The target is a FAS1 domain-containing protein from Acetobacteraceae, and the sequence shown may be just one domain of it. The site combines a hydrophobic patch on its strands and an adjoining loop with several surrounding arginines. The starting design was a helical minibinder of 65 residues.

Target sequence: MTRRFALGAGGLLLLAGCQAARGPLPENGSIDLLTLLRDKPEHSRFVNALTASGLASRIGRQNGAATLFVPTNDALNGLPADLRALLDSPPSSPNDAQRARLATLVNANAAFGLLRLGDIQARQGRVVTWDRGRLQVNQTGPRTATIVRDGVPPVPGRPVIAITRGDILASDGVFHVTSAPILPASPGA

Starting binder: MSFEESQKQDFRDMANSLIKRHEKKGDKKSKKIVKKLRKMLKNVEKASPDQVEEYQHKAMEMGGV

Structure prediction before any mutation:
């Protein structure tokens, strides 16, 4: 008589390929991007930008995979004070100008497809963002990289944009934690 | 996989997901969107990298509806 007691944590291991050692890669891919980010208070400003801009609706399995470059709240401290205030406390119904400012930030920090660091390396570090920006991403370690945006060269004395913790896999994409926001070229540039 | 082929595959995945979504809706607007997406899928095989990027942006706009 066969007993099937696949309950609790042991049951999850059995479902994940029964300790066969050859099961598919589990995990981190079982929860969606927005849920993962909402559970991390250090990303609340970027989550606010995603939701208040209306662009969170572009994320989900039904729209294909997305890649997000997600600055920490501290990484956003260099933004203009009025934009920081908007990020900290967006209105429940932002007006068109507020949505556009938030969308500018989001569109510069998101890309099409599931782009882990290894996938980016395999395409010679090239990434195209939702705002049509072109990034060069140079891997520096297993989960770290530097980022330069075409037309926005590094300036001596300014912090380089870095992925400090990459390859955070979700069910609908991947996100990489960044040390600074990726921004489009200055207006007049 | 090369950058060009990887980019095309990113677009194919996006377009197929959008087609499934809009086919389920089935209204007149959604049928037009599916028709456009299928045409882009046919054309992507010969598309330049700039054309694939344009297809990705057009499809993204269709996902916002």
């Amino acid at each position: 008589m066969t007993r099937r007691f696949a309950l609790g944590a042991g049951g999850l291991l059995l479902l994940a390929g029964c300790q066969a050692a050859r099961g598919p890669l589990p995990e981190n891919g079982s929860i969606d991007l927005l849920t993962l980010l909402r559970d991390k208070p250090e990303h609340s400003r970027f989550v606010n930008a995603l939701t208040a801009s209306g662009l969170a609706s572009r994320i989900g399995r039904q729209n294909g995979a997305a890649t997000l470059f997600v600055p920490t709240n501290d990484a956003l401290n260099g933004l203009p004070a009025d934009l920081r205030a908007l990020l900290d406390s967006p209105p429940s119904s932002p007006n068109d100008a507020q949505r556009a400012r938030l969308a500018t930030l989001v569109n510069a920090n998101a890309a099409f497809g599931l782009l882990r660091l290894g996938d980016i390396q395999a395409r010679q570090g090239r990434v195209v963002t939702w705002d049509r920006g072109r990034l060069q991403v140079n891997q520096t370690g297993p989960r770290t990289a530097t980022i330069v945006r075409d037309g926005v060269p590094p300036v001596p004395g300014r912090p380089v944009i870095a992925i400090t913790r990459g390859d955070i896999l979700a069910s609908d994409g991947v996100f990489h934690v960044t040390s600074a926001p990726i921004l489009p070229a200055s207006p007049g540039a | 996989m090369s950058f060009e082929e990887s980019q095309k595959q990113d677009f194919r995945d996006m377009a197929n997901s959008l087609i499934k979504r809009h086919e389920k809706k089935g209204d007149k607007k959604s049928k037009k969107i599916v028709k456009k997406l299928r045409k882009m899928l046919k054309n992507v095989e010969k598309a330049s990298p700039d054309q694939v990027e344009e297809y990705q942006h057009k499809a993204m706009e269709m996902g916002g509806v």

All structures here were computed, and every effect reflects how a structure prediction rated the interface, with nothing measured.

The binder initially faced the target with helices 1 and 3. Helix 1 reached from the target's R123 and R126, past F112, to Q62 and N63. Helix 3 covered the target's F112, V128 and W130 and formed salt bridges with its R132 and R134. Each design below was made from, and compared with, the best so far, called the incumbent. Edits always refer to binder positions.

## Design 1: M60E + G63T

The pair M60E + G63T was predicted to be highly damaging. The binder's M60, on helix 3, had rested against the target's R58, F112 and W130, while G63, in the tail beyond that helix, only grazed the target's N63. The variant could not be placed reliably on the target. Putting a charge against aromatic rings is a plausible cause, even with an arginine nearby, but the threonine may have contributed. The starting design remained the incumbent.

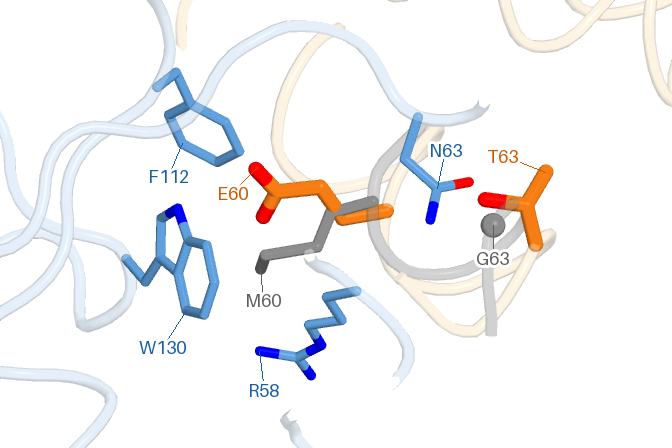
M60E + G63T laid onto the earlier pose, with old side chains in gray, new ones in orange and the target's R58, N63, F112 and W130 in blue. Dashes in these pictures mark polar contacts in a single prediction; the text follows the consensus of the predictions, so the two can differ.

## Design 2: S6P

With S6P, the binder was less likely to bind, by the model. Its S6, in helix 1, had lightly brushed the target's R123, and the proline made no consistent contact. Binder F3 lost the target's R126, although binder H57 gained a hydrogen bond to the backbone of target T129 and binder E61 paired with target R132. Proline lacks the backbone NH used in helical hydrogen bonding, so it may have disturbed the turn carrying F3. The edit was dropped.

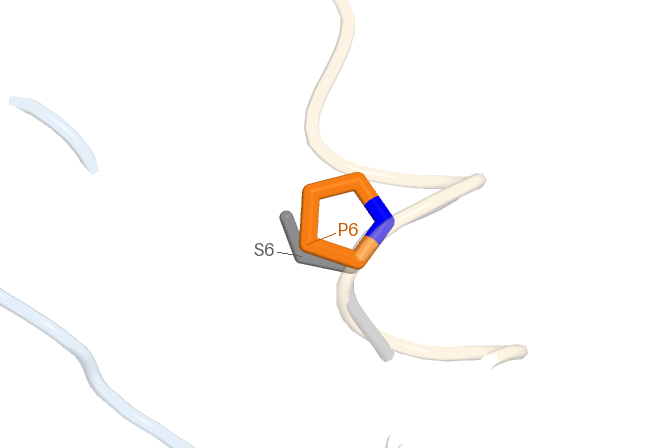
S6P, with the old binder laid onto the new pose and no target residue close enough to draw.

## Design 3: F3Y + H57I

Combining F3Y + H57I was predicted to be damaging. Near the start of helix 1, binder F3 had lain against the target's R123 and R126. On helix 3, binder H57 had touched the target's F112 and R132 and hydrogen-bonded to the backbone of W130. No trustworthy pose emerged for the variant. An isoleucine side chain cannot make that hydrogen bond, and tyrosine adds a polar hydroxyl, but this design could not separate their effects. Neither edit was kept.

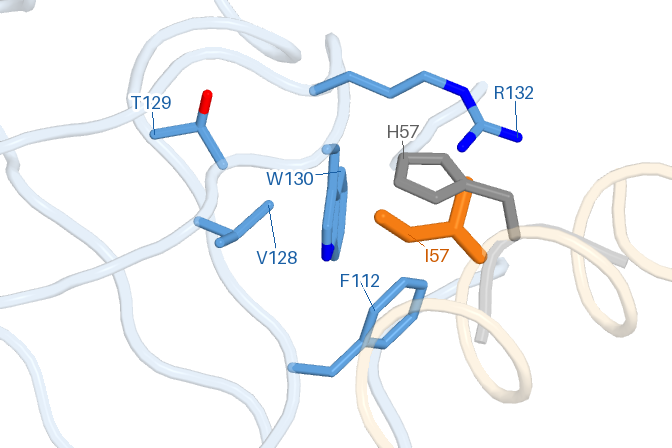
H57I beside the target's F112, V128, T129, W130 and R132.

## Design 4: R21E + Q56R

R21E + Q56R left the binder much less likely to bind, by the model. Binder R21, on helix 1, had leaned on the target's Q62 and hydrogen-bonded to its N63, while binder Q56, on helix 3, met the target's F112. The variant's placement was too uncertain to read new contacts. One edit shortened a hydrogen-bond donor and reversed its charge, and the other brought positive charge to an arginine-rich site. Either could have hurt, and both were discarded.

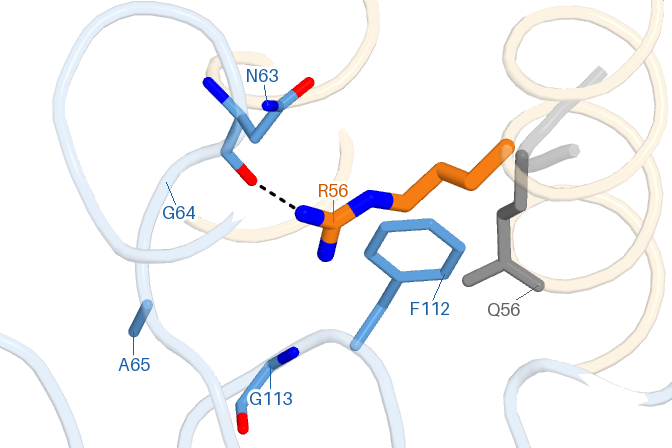
Q56R near the target's N63, G64, A65, F112 and G113.

## Design 5: H57W

On its own, H57W was predicted to be severely damaging. The binder's histidine had fitted beside the target's F112 and R132 while bonding to the W130 backbone, and with tryptophan the model found no dependable arrangement. Tryptophan can donate a hydrogen bond too, but its larger ring system probably could not do so from the same space. The incumbent kept its histidine.

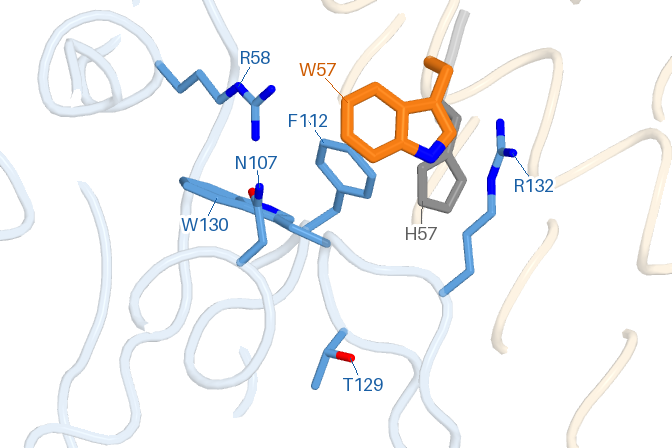
H57W among the target's R58, N107, F112, T129, W130 and R132.

## Design 6: V65G

The model predicted V65G to be tolerated, with essentially no change. The binder's last residue had no lasting target contact as valine, and as glycine it merely skimmed the target's S57 and R58. Elsewhere, binder M1 picked up the target's C18 and binder S17 lost Q62. A loose chain end presumably had little to lose, and the edit was not carried forward.

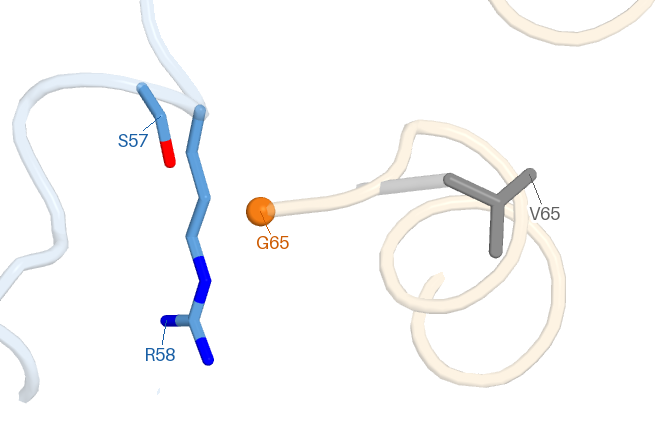
V65G by the target's S57 and R58, with the old binder laid onto the new pose.

## Design 7: G63E

G63E made the binder more likely to bind, by the model. Like the glycine, the new glutamate in the tail hardly touched the target's N63, so its own contacts did not explain the gain. Binder F3 now also reached target V128, and binder E53 added a salt bridge to target R132. Binder M60 exchanged the target's W130 for N63, and binder R21 lost its hydrogen bond to that asparagine. Replacing a flexible glycine may have steadied the end of helix 3. This design became the incumbent.

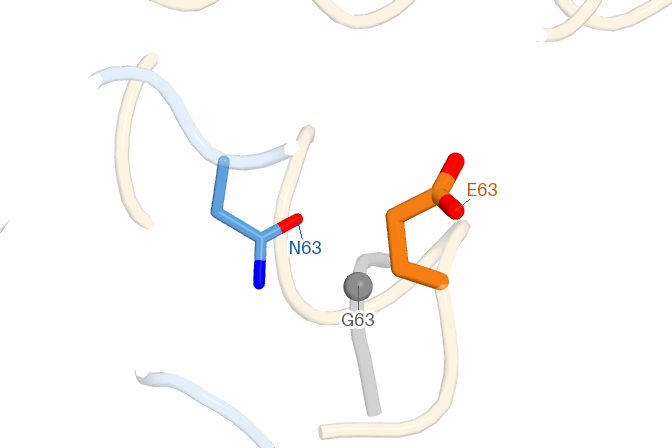
G63E next to the target's N63.

## Design 8: E53W + Q56M

Together, E53W + Q56M were predicted to be advantageous. On helix 3, binder E53 had contacted the target's V128 and paired with R132 and R134. Tryptophan gave up those salt bridges but spread across the target's V128, W130, D131 and R132 and hydrogen-bonded to the T129 backbone. Binder H57 lost its contact with R132.

At binder position 56, methionine met the target's F112 as glutamine had, offering the ring a less polar partner. Either the broad tryptophan surface or the methionine could have supplied the gain. Both entered the incumbent, joining G63E.

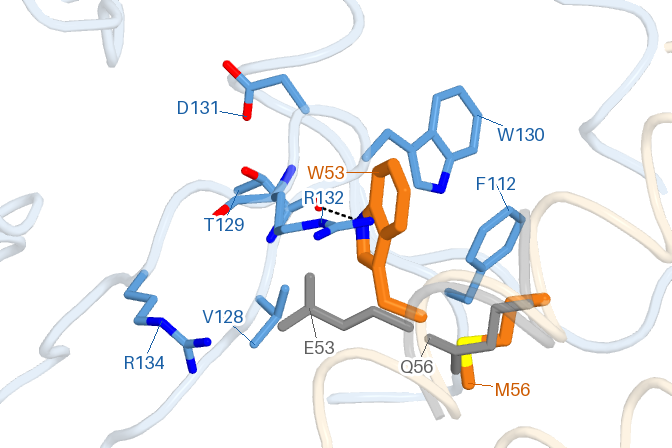
E53W + Q56M with the target's F112, V128, T129, W130, D131, R132 and R134.

## Design 9: F3Y

Made alone, F3Y left the binder far less likely to bind, by the model. The incumbent's F3 had nestled against the target's R123, R126 and V128. Tyrosine retained the arginines but lost the valine. The added hydroxyl may have kept the ring from settling against that nonpolar side chain. The result also suggested that F3Y had contributed to the setback in design 3. Phenylalanine stayed.

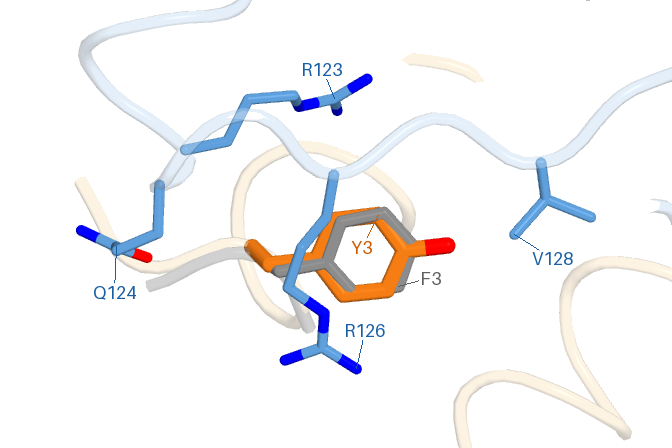
F3Y with the target's R123, Q124, R126 and V128.

## Design 10: E54D

Shortening an acid on helix 3 with E54D was predicted to be tolerated, leaving the design about level with the incumbent. The binder's aspartate preserved the glutamate's salt bridge to target R132, and binder D50 also paired with that arginine. A long, flexible arginine can probably adjust to either acid. With no clear gain, E54 was retained.

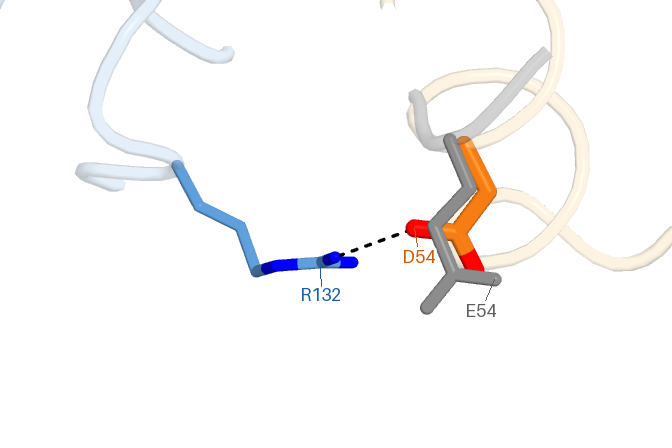
E54D facing the target's R132.

## Design 11: H57F

For H57F, the prediction was a heavily damaging effect. In the incumbent, binder H57 sat against the target's F112 and W130 and still bonded to the W130 backbone. The phenylalanine variant had no convincing pose. Its ring is only somewhat larger but lacks histidine's hydrogen-bonding nitrogens. Taken with the isoleucine and tryptophan variants, this suggested a need for both compact size and polarity. The edit was set aside.

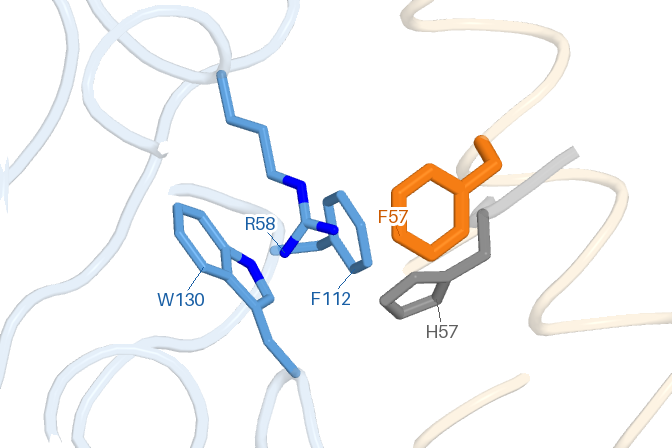
H57F near the target's R58, F112 and W130.

## Design 12: S6Y + M60F

Introducing S6Y + M60F made binding much less likely, by the model. Binder Y6 kept the serine's contact with target R123 and added R126. Binder M60 had touched the target's R58, N63 and F112, whereas F60 lost N63 and added I59, G64, A66 and W130.

The binder shifted, however. Its F3 left target R123 and gained V127 and R134, while its W53 lost target V128 and the bond to the T129 backbone. The bulkier rings may have gained contacts at the expense of the overall fit, though neither was tested alone. The incumbent was unchanged.

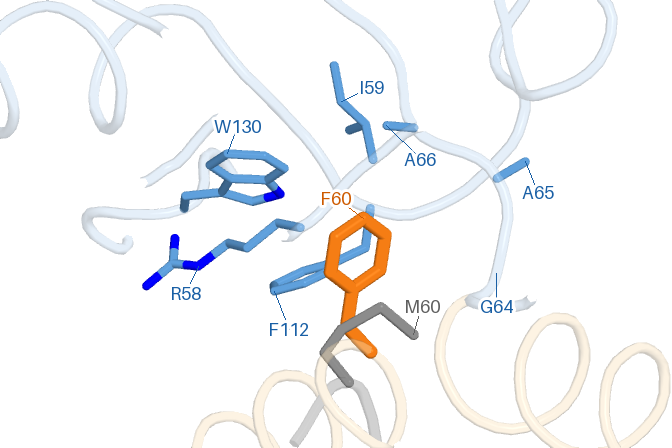
M60F with the target's R58, I59, G64, A65, A66, F112 and W130, the old binder laid onto the new pose.

## Design 13: W53E + V65N

W53E + V65N was predicted to be strongly damaging. In place of the binder tryptophan's broad contact, the restored glutamate only brushed the target's F112 and V128. At the tail, binder V65 had by now settled against the target's S57 and R58, and asparagine made no lasting contact. The pose moved, with binder F3 trading the target's R126 and V128 for L115. Removing nonpolar surface at both positions might have loosened the fit, but the cost could not be assigned to either edit. Neither was adopted.

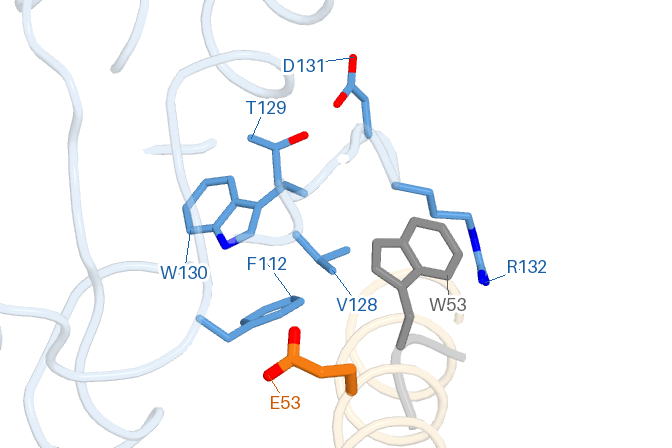
W53E with the target's F112, V128, T129, W130, D131 and R132.

## Design 14: W53E + E63M

The combination W53E + E63M was more likely to bind, by the model. This time binder E53 contacted the target's V128 and formed salt bridges with both R132 and R134. Binder M63 lay against the target's R58 and N63, where glutamate had only grazed N63. Binder H57 regained target R132 but lost its packing against W130, and binder V65 left the target.

The same W53E edit had thus accompanied opposite outcomes, showing how much a result can depend on the partner edit. Methionine's flexible, nonpolar chain may have secured the tail in a pose that let E53 reach the arginines. This design became the incumbent, retaining Q56M.

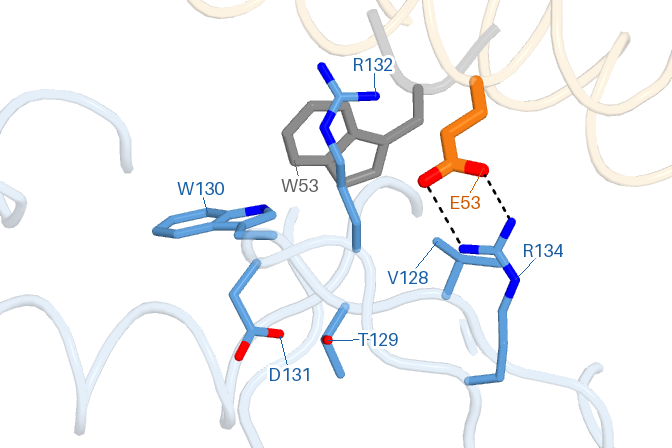
W53E with the target's V128, T129, W130, D131, R132 and R134.

## Design 15: F3I + L18F

Changing helix 1 with F3I + L18F was predicted to be very damaging. Binder I3 touched the target's A122 and R123, giving up the phenylalanine's contacts with R126 and V128. Binder F18 met the target's N63 as leucine had. Elsewhere, binder M63 lost the target's R58 and N63, and binder E53 lost its salt bridge to R134. Isoleucine may have lacked the ring's reach, or F18 may have crowded out the tail. Both edits were dropped.

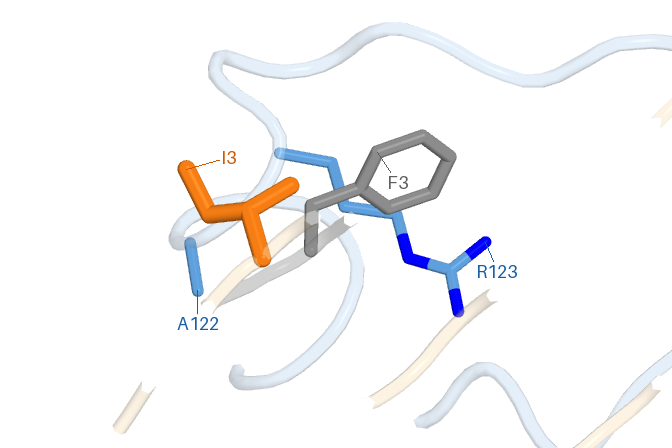
F3I beside the target's A122 and R123, with the old binder laid onto the new pose.

## The resulting binder

Design 14 was the best overall. It had a confidently predicted interface and was far more likely to bind than the starting design, by the model. Because position 53 had returned to glutamate, it differed from the start only by Q56M + G63M.

Final binder: MSFEESQKQDFRDMANSLIKRHEKKGDKKSKKIVKKLRKMLKNVEKASPDQVEEYMHKAMEMMGV

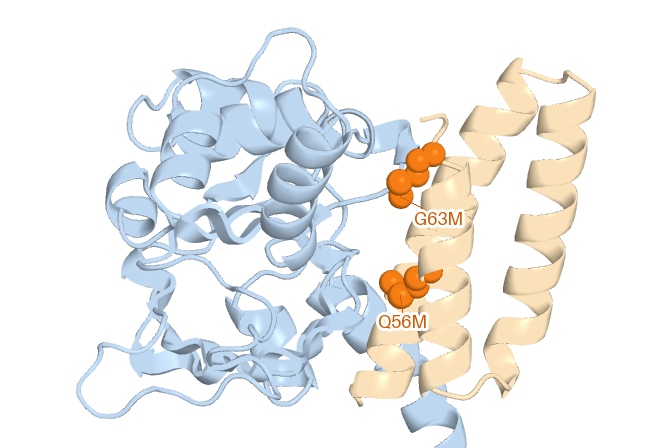
The whole final complex, with the target in pale blue, the binder in pale orange and the side chains that differ from the start as orange spheres.

## What this target wants

The predictions favored keeping binder F3 against the target's R123, R126 and V128, and binder H57 as a compact, polar ring bonded to the target's W130 backbone. Tyrosine at 3 and tryptophan or phenylalanine at 57 were each strongly disfavored as single edits.

The best model surrounded the target's F112 with flexible, nonpolar side chains from binder M14, M56 and M60, while binder M63 met the target's R58 and N63. The case for these methionines rested on contacts and paired edits. Acids faced the target's arginines: binder D10 paired with R22 and R123, E53 with R132 and R134, and E54 with R132. Aspartate also served at 54, and tryptophan at 53 appeared in one improved design. Binder L18 and R21 covered the target's N63, with R21 supplying a hydrogen bond.

The predictions also argued against proline at binder position 6. With less certainty, since these edits came in pairs, they disfavored isoleucine at 3 or 57, aromatic rings at 6, 18 or 60, an acid at 21 or 60, arginine at 56, threonine at 63 and asparagine at 65.